The starting design is a nanobody that sits against several strands and loops of CsgH, a curli-like amyloid fiber formation chaperone from an unclassified Rhizobium.

Target sequence: MNSRTLFGTTDDTRIKACGIAVLGTDWAEFSPFIQAADDFNGSFEIGVVKTSRSGTSQTRQTNRIHVGVFAGTQIRLDRPASVALQMKVMDETGKVVCHLAQSIELDAASNL

Starting binder: EVQLVESGGGLVQAGGSLRLSCVASGISISRSILAWYRQPPGNERDWVATIVFDATKYADSVKGRFTVSRDNAKNTLYLQMNSLEPEDTATYYCWDLLHRIWGQGTLVTVSS

Predicted complex (target, then binder):
């Protein structure tokens, strides 16, 4: 099982951890996660741009959230690939409480 | 059914060390997002650390003193606590974010 965790940046004490969990080899799932106070409600948006020999693909997902892990976008990886990730988590007032913008390089199956 | 069982708590003198275990059943910890929390006597449950696959994040109050690890073969999460202080006295719980399941807790008492 290949896996990688990308933690987001937060300066809000309600958020203990947030980010994107990346699982898989031939089919990778980019699953947002958030660990926050029990009374947290909000939304997230995530964007994934993959570039590889087969070209570029782009997906975006927006959903309401509580604390938890959410089913993420699955992308077929024709490794090697470059993946640009963007995520924002917002509270009920629209304040960004967690964000992530990072590119990762996915090479042969042993390296996520 | 999913269960988490903590153990390893006890009485320890300030400056000492203790290792807690959280044995999981009904899930594979290699695919889980797990956390340690603690509840000091008469207080709310406080976040201690989160592990997502091979990455960890710690509360500021325990950074450099506590280390989370796991043994996938034993399906066990560990919390190594070094340089213990009386303020670390609490019931320690493991938490599975995916299933939102708590263990029953293990008491750690740090005497001066």
């Amino acid at each position: 099982m290949n896996s990688r965790t990308l933690f987001g940046t937060t300066d809000d004490t309600r958020i203990k951890a947030c980010g994107i969990a990346v699982l898989g080899t031939d089919w990778a799932e980019f699953s947002p996660f958030i660990q926050a106070a029990d009374d947290f409600n909000g939304s997230f948006e995530i964007g994934v741009v993959k570039t590889s020999r087969s070209g570029t693909s782009q997906t975006r997902q927006t959903n309401r959230i509580h604390v938890g892990v959410f089913a993420g976008t699955q992308i077929r990886l024709d490794r090697p690939a470059s993946v640009a990730l963007q995520m924002k988590v917002m509270d009920e007032t629209g304040k960004v409480v967690c964000h992530l913008a990072q590119s990762i390089e996915l090479d042969a199956a042993s390296n996520l | 059914e999913v269960q988490l069982v903590e153990s390893g708590g006890g009485l320890v003198q300030a400056g000492g060390s203790l290792r807690l275990s959280c044995v999981a059943s009904g899930i594979s910890i290699s695919r889980s997002i797990l956390a340690w929390y603690r509840q000091p006597p008469g207080n709310e449950r406080d976040w201690v650390a989160t592990i997502v696959f091979d990455a960890t994040k710690y509360a500021d109050s325990v950074k450099g003193r506590f280390t989370v690890s796991r043994d996938n073969a034993k399906n066990t999460l560990y919390l190594q606590m070094n340089s213990l202080e009386p303020e670390d006295t609490a019931t320690y719980y493991c938490w599975d974010l995916l299933h939102r399941i708590w263990g029953q807790g293990t008491l750690v008492t740090v005497s001066s």

Numbering runs sequentially along each chain, without an antibody scheme. The binder's CDR2 lies across target T5, F7, A17 and their neighbours, while CDR1 and CDR3 meet the target loop around V69. The structures and every effect on binding described here are computed, not measured.

What does R31N do in the binder's CDR1? The modelled interface deteriorates. The arginine only grazes target M1, yet the asparagine mutant cannot be placed reliably. So faint a contact does not explain the loss.

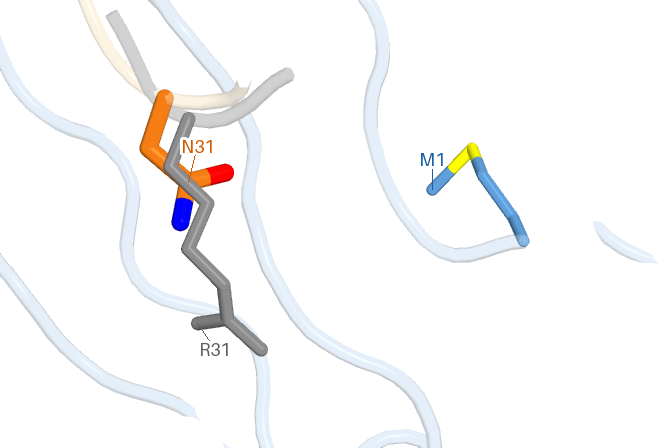
R31N near target M1, with the old side chain gray, the new one orange and target residues blue. In every panel, a dashed line is a polar contact in that particular model; the description keeps to bonds found in a majority of the models.

How does L97R fare in CDR3? The modelled interaction gets weaker. Leucine rests on target G68, whereas arginine leaves the binding pose uncertain. A long, charged side chain may be hard to accommodate against this loop.

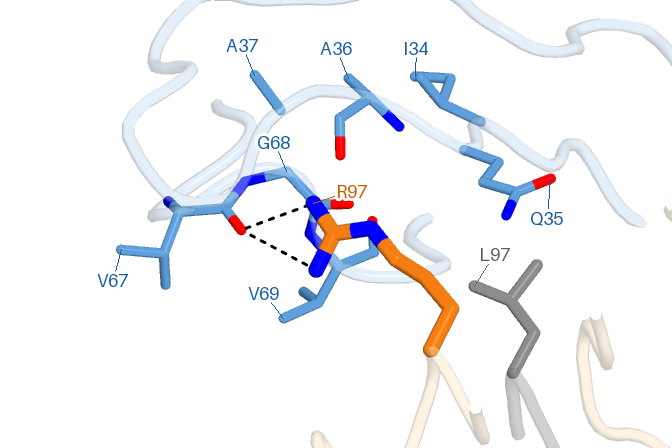
L97R among target I34 to A37 and V67 to V69.

What follows from F53T in CDR2? The modelled interface is about as good as before. Phenylalanine covers target S3, A21 and L23; threonine keeps L23 and hydrogen-bonds to target T5. That bond, with some rearranged CDR3 contacts, may offset the lost packing. The replacement is not kept.

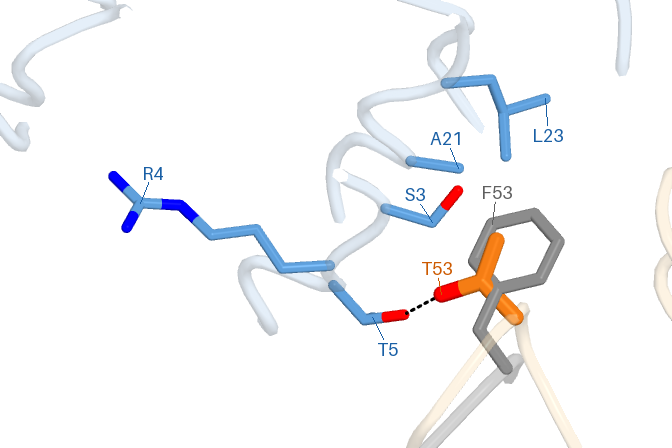
F53T with target S3, T5, A21 and L23.

And L98R, in CDR3? The modelled interface improves, making this mutant the best design so far. Leucine packs against target V69, which arginine merely brushes, and binder L97 loses its contact with target G68. These changes offer no clear reason for the gain, though a partly exposed position could suit a charged side chain.

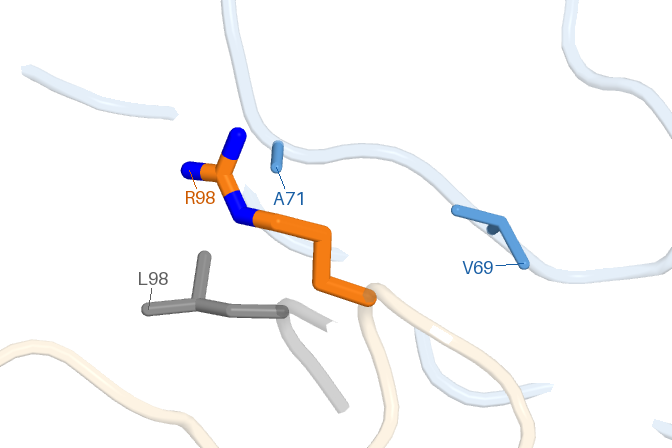
L98R beside target V69 and A71.

With R98 in place, what does D54H+A55L do to CDR2? The modelled interaction gets much weaker. Binder D54 hydrogen-bonds to the backbone and side chain of target T5, and binder A55 lies against target T5 and F7. The mutant has no dependable pose. Crowding or lost hydrogen bonds could be responsible, but the two replacements cannot be separated.

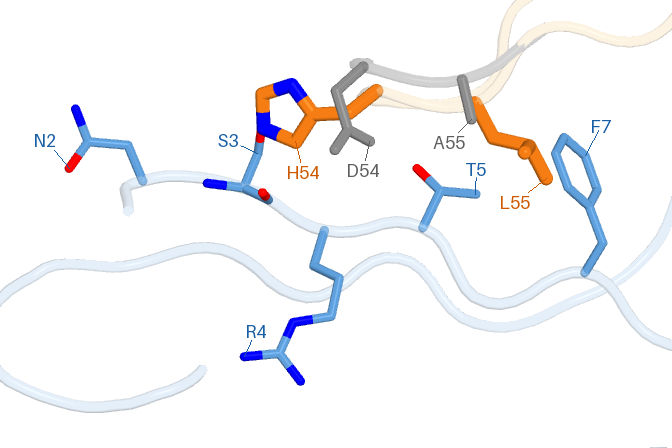
D54H+A55L laid onto the earlier design's pose, near target S3, R4, T5 and F7.

What is the effect of A35N in the binder? The modelled interface deteriorates sharply. Alanine just reaches target Q35, and with asparagine no convincing pose emerges. The larger side chain may crowd that glutamine, a hydrogen-bond partner of binder Y37 and T50.

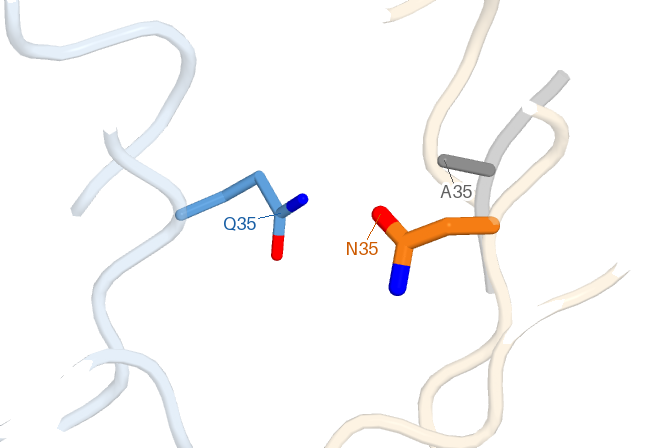
Binder A35N next to target Q35.

How does L97T compare with the best design so far? The modelled interface improves greatly, and T97 is carried forward with R98. Leucine in this background packs against target Q35; threonine also meets target V67 and G68. Binder I33 gains contacts with target Q35, G68 and F70, although binder V52 and W95 lose some packing. The shorter side chain seems to let CDR1 and CDR3 settle against the target loop together.

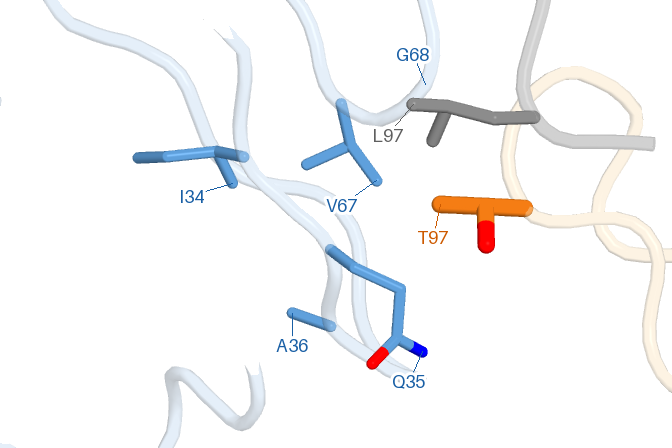
L97T with target Q35, V67 and G68.

What comes of R31K+K57R, which preserves both positive charges? The modelled interaction becomes far weaker. Binder K31 now packs against target M1. Binder K57, however, lies along target F7 and A17 and hydrogen-bonds to the backbone of target K16, and arginine retains only the F7 contact. That loss is a plausible cause, though neither replacement is tested alone.

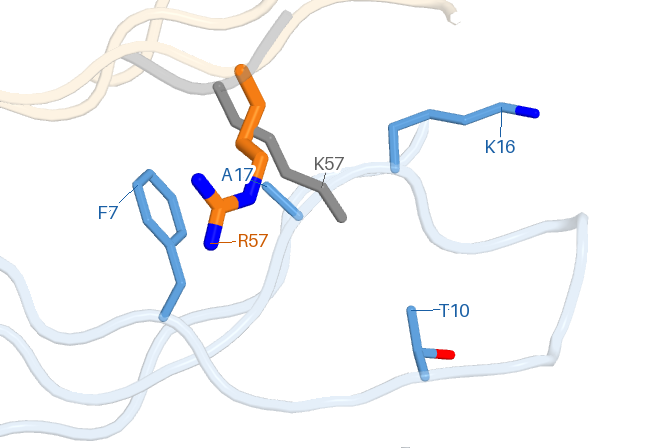
K57R with target F7, T10, K16 and A17.

Does D54E make a difference? The modelled interaction is essentially unchanged, so aspartate stays. In the best design so far, binder D54 only skims target S3, and the longer glutamate finds no lasting partner.

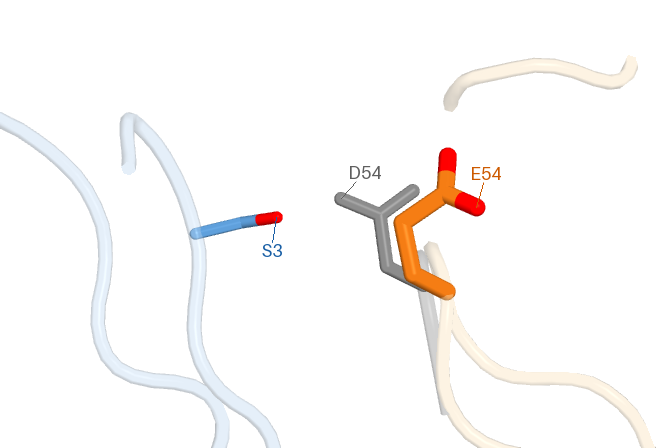
D54E near target S3.

What happens with F53G+T97N? There is a large deterioration in the modelled interface. Glycine gives up the phenylalanine's packing against target M1, S3, A21, L23 and F70. Asparagine keeps target Q35 and V67 and bonds to the backbone of A36, but loses G68. Binder Y37 and T50 also lose their hydrogen bonds to target Q35. Either replacement, or both, could account for the result.

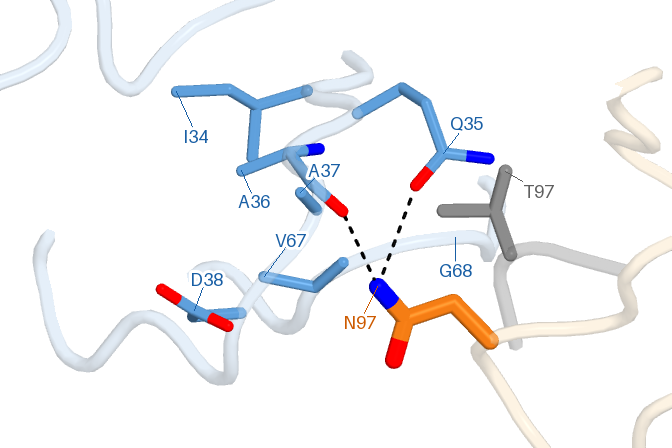
T97N with target Q35, A36, V67 and G68.

How does CDR2 respond to V52E? The modelled interaction weakens greatly. Valine makes a backbone hydrogen bond to target T5 and nestles among target T5, F33 and F70. The glutamate mutant cannot be positioned with confidence, probably because burying a charge against aromatic rings is costly.

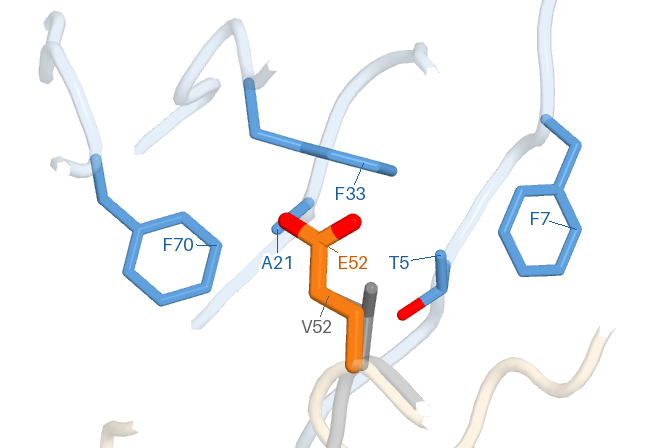
V52E laid onto the earlier design's pose, with target T5, F33 and F70.

What about V52S, with a small, neutral side chain? Here too the modelled interface deteriorates badly. Serine touches and hydrogen-bonds to target T5 but loses F33 and F70. The binder shifts, and its I33 leaves target Q35, G68 and F70. Together, the two mutants suggest that position 52 needs hydrophobic bulk, and that avoiding charge is not enough.

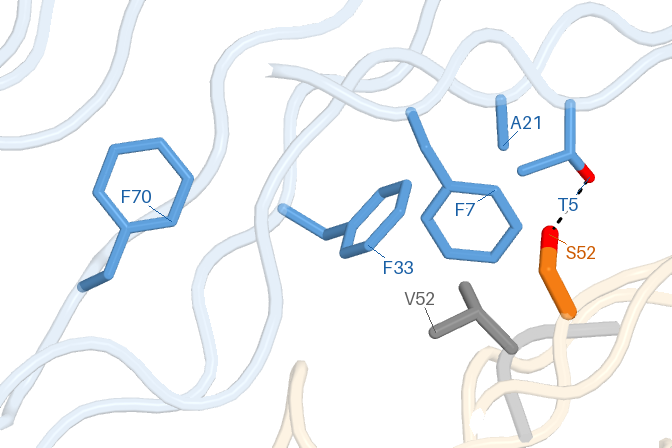
V52S with target T5, F33 and F70.

What does R100P do in CDR3? It makes the modelled interaction much weaker. Arginine forms a salt bridge with target D39; proline instead meets target V69 in a shifted pose, and binder I33 again loses target Q35, G68 and F70. Both the missing charge and proline's constraint on the backbone may contribute.

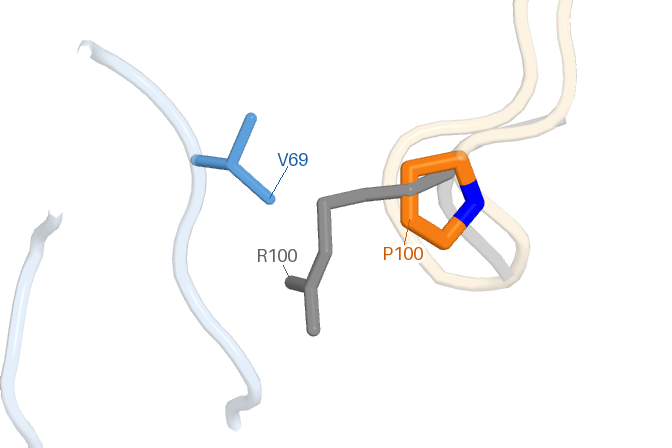
R100P near target V69, with the old binder laid onto the new pose.

How does D54E+A55G turn out? The modelled interaction gets stronger, and both replacements join the best design so far. Glycine gives up most of alanine's packing against target T5 and F7. But where aspartate hardly reaches target S3, glutamate hydrogen-bonds to it and to the T5 backbone, and packs against R4. Since D54E alone makes no clear difference, the gain appears to need A55G, by itself or in partnership. Glycine's flexibility may let the glutamate approach the strand.

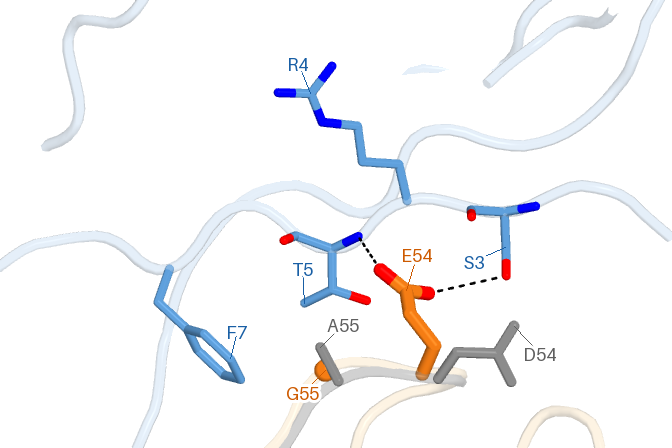
D54E+A55G along target S3, R4, T5 and F7.

What if T97L now restores the original leucine? The modelled interface deteriorates steeply. Leucine keeps target Q35 and G68 but trades V67 for V69. Binder I33 likewise moves to target V69, abandoning Q35, G68 and F70. This largely reverses the changes seen with L97T, supporting the idea that position 97 governs how CDR1 sits.

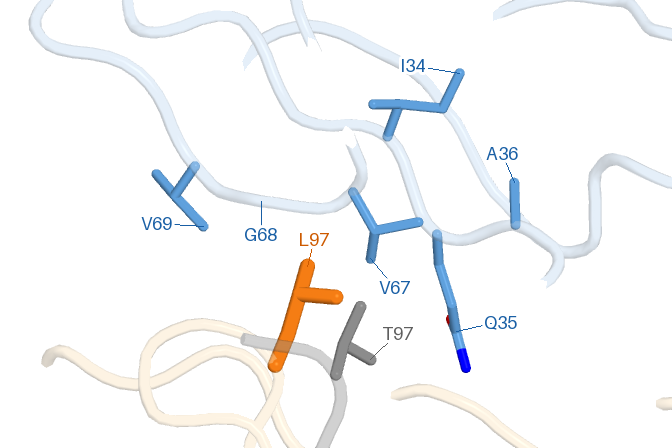
T97L with target Q35, V67, G68 and V69.

What is the result of F53R? A far weaker modelled interaction. Of the phenylalanine's partners, target S3, A21, L23 and F70, arginine keeps only A21, and binder W95 and R98 lose contacts too. Since threonine is tolerated in the starting design, the trouble may be a long, charged side chain on a mostly nonpolar patch more than the missing ring.

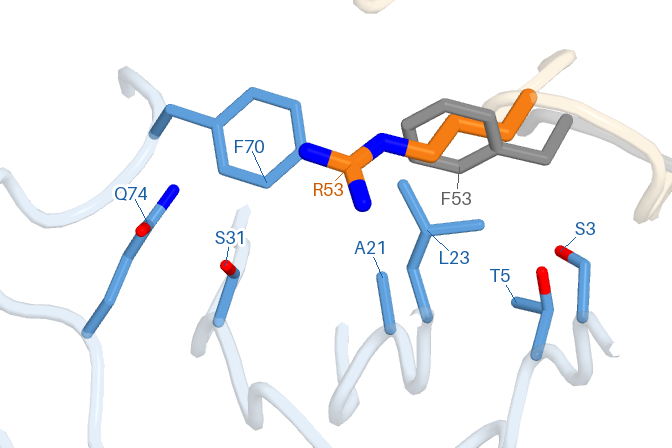
F53R with target S3, A21, L23 and F70.

The best design overall carries D54E+A55G+L97T+L98R. Its interface is confidently predicted, and its modelled interaction is much stronger than that of the starting design.

Final binder: EVQLVESGGGLVQAGGSLRLSCVASGISISRSILAWYRQPPGNERDWVATIVFEGTKYADSVKGRFTVSRDNAKNTLYLQMNSLEPEDTATYYCWDTRHRIWGQGTLVTVSS

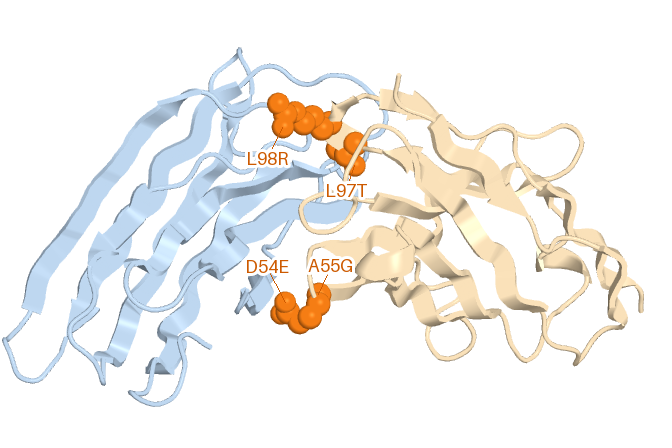
The whole final complex, with the target pale blue, the binder pale orange and side chains that differ from the start as orange spheres.

Against CsgH, the predictions favor a hydrophobic centre: binder I33 and V52 against target F33 and F70, with an uncharged side chain such as phenylalanine at binder position 53 over target L23. They favor compact threonine at binder position 97, between target Q35 and the V67 loop, and a small alanine at binder position 35, with binder Y37 and T50 hydrogen-bonding to that glutamine.

Around this centre, they favor binder K57 reaching the backbone of target K16, binder R100 pairing with target D39, arginine over leucine at binder position 98, and binder E54 together with G55 along the target strand from S3 to T5. In the binder, they argue against polar side chains at 52, arginine at 53, leucine or arginine at 97, asparagine at 31 or 35, proline at 100, and enlarging 54 and 55 together.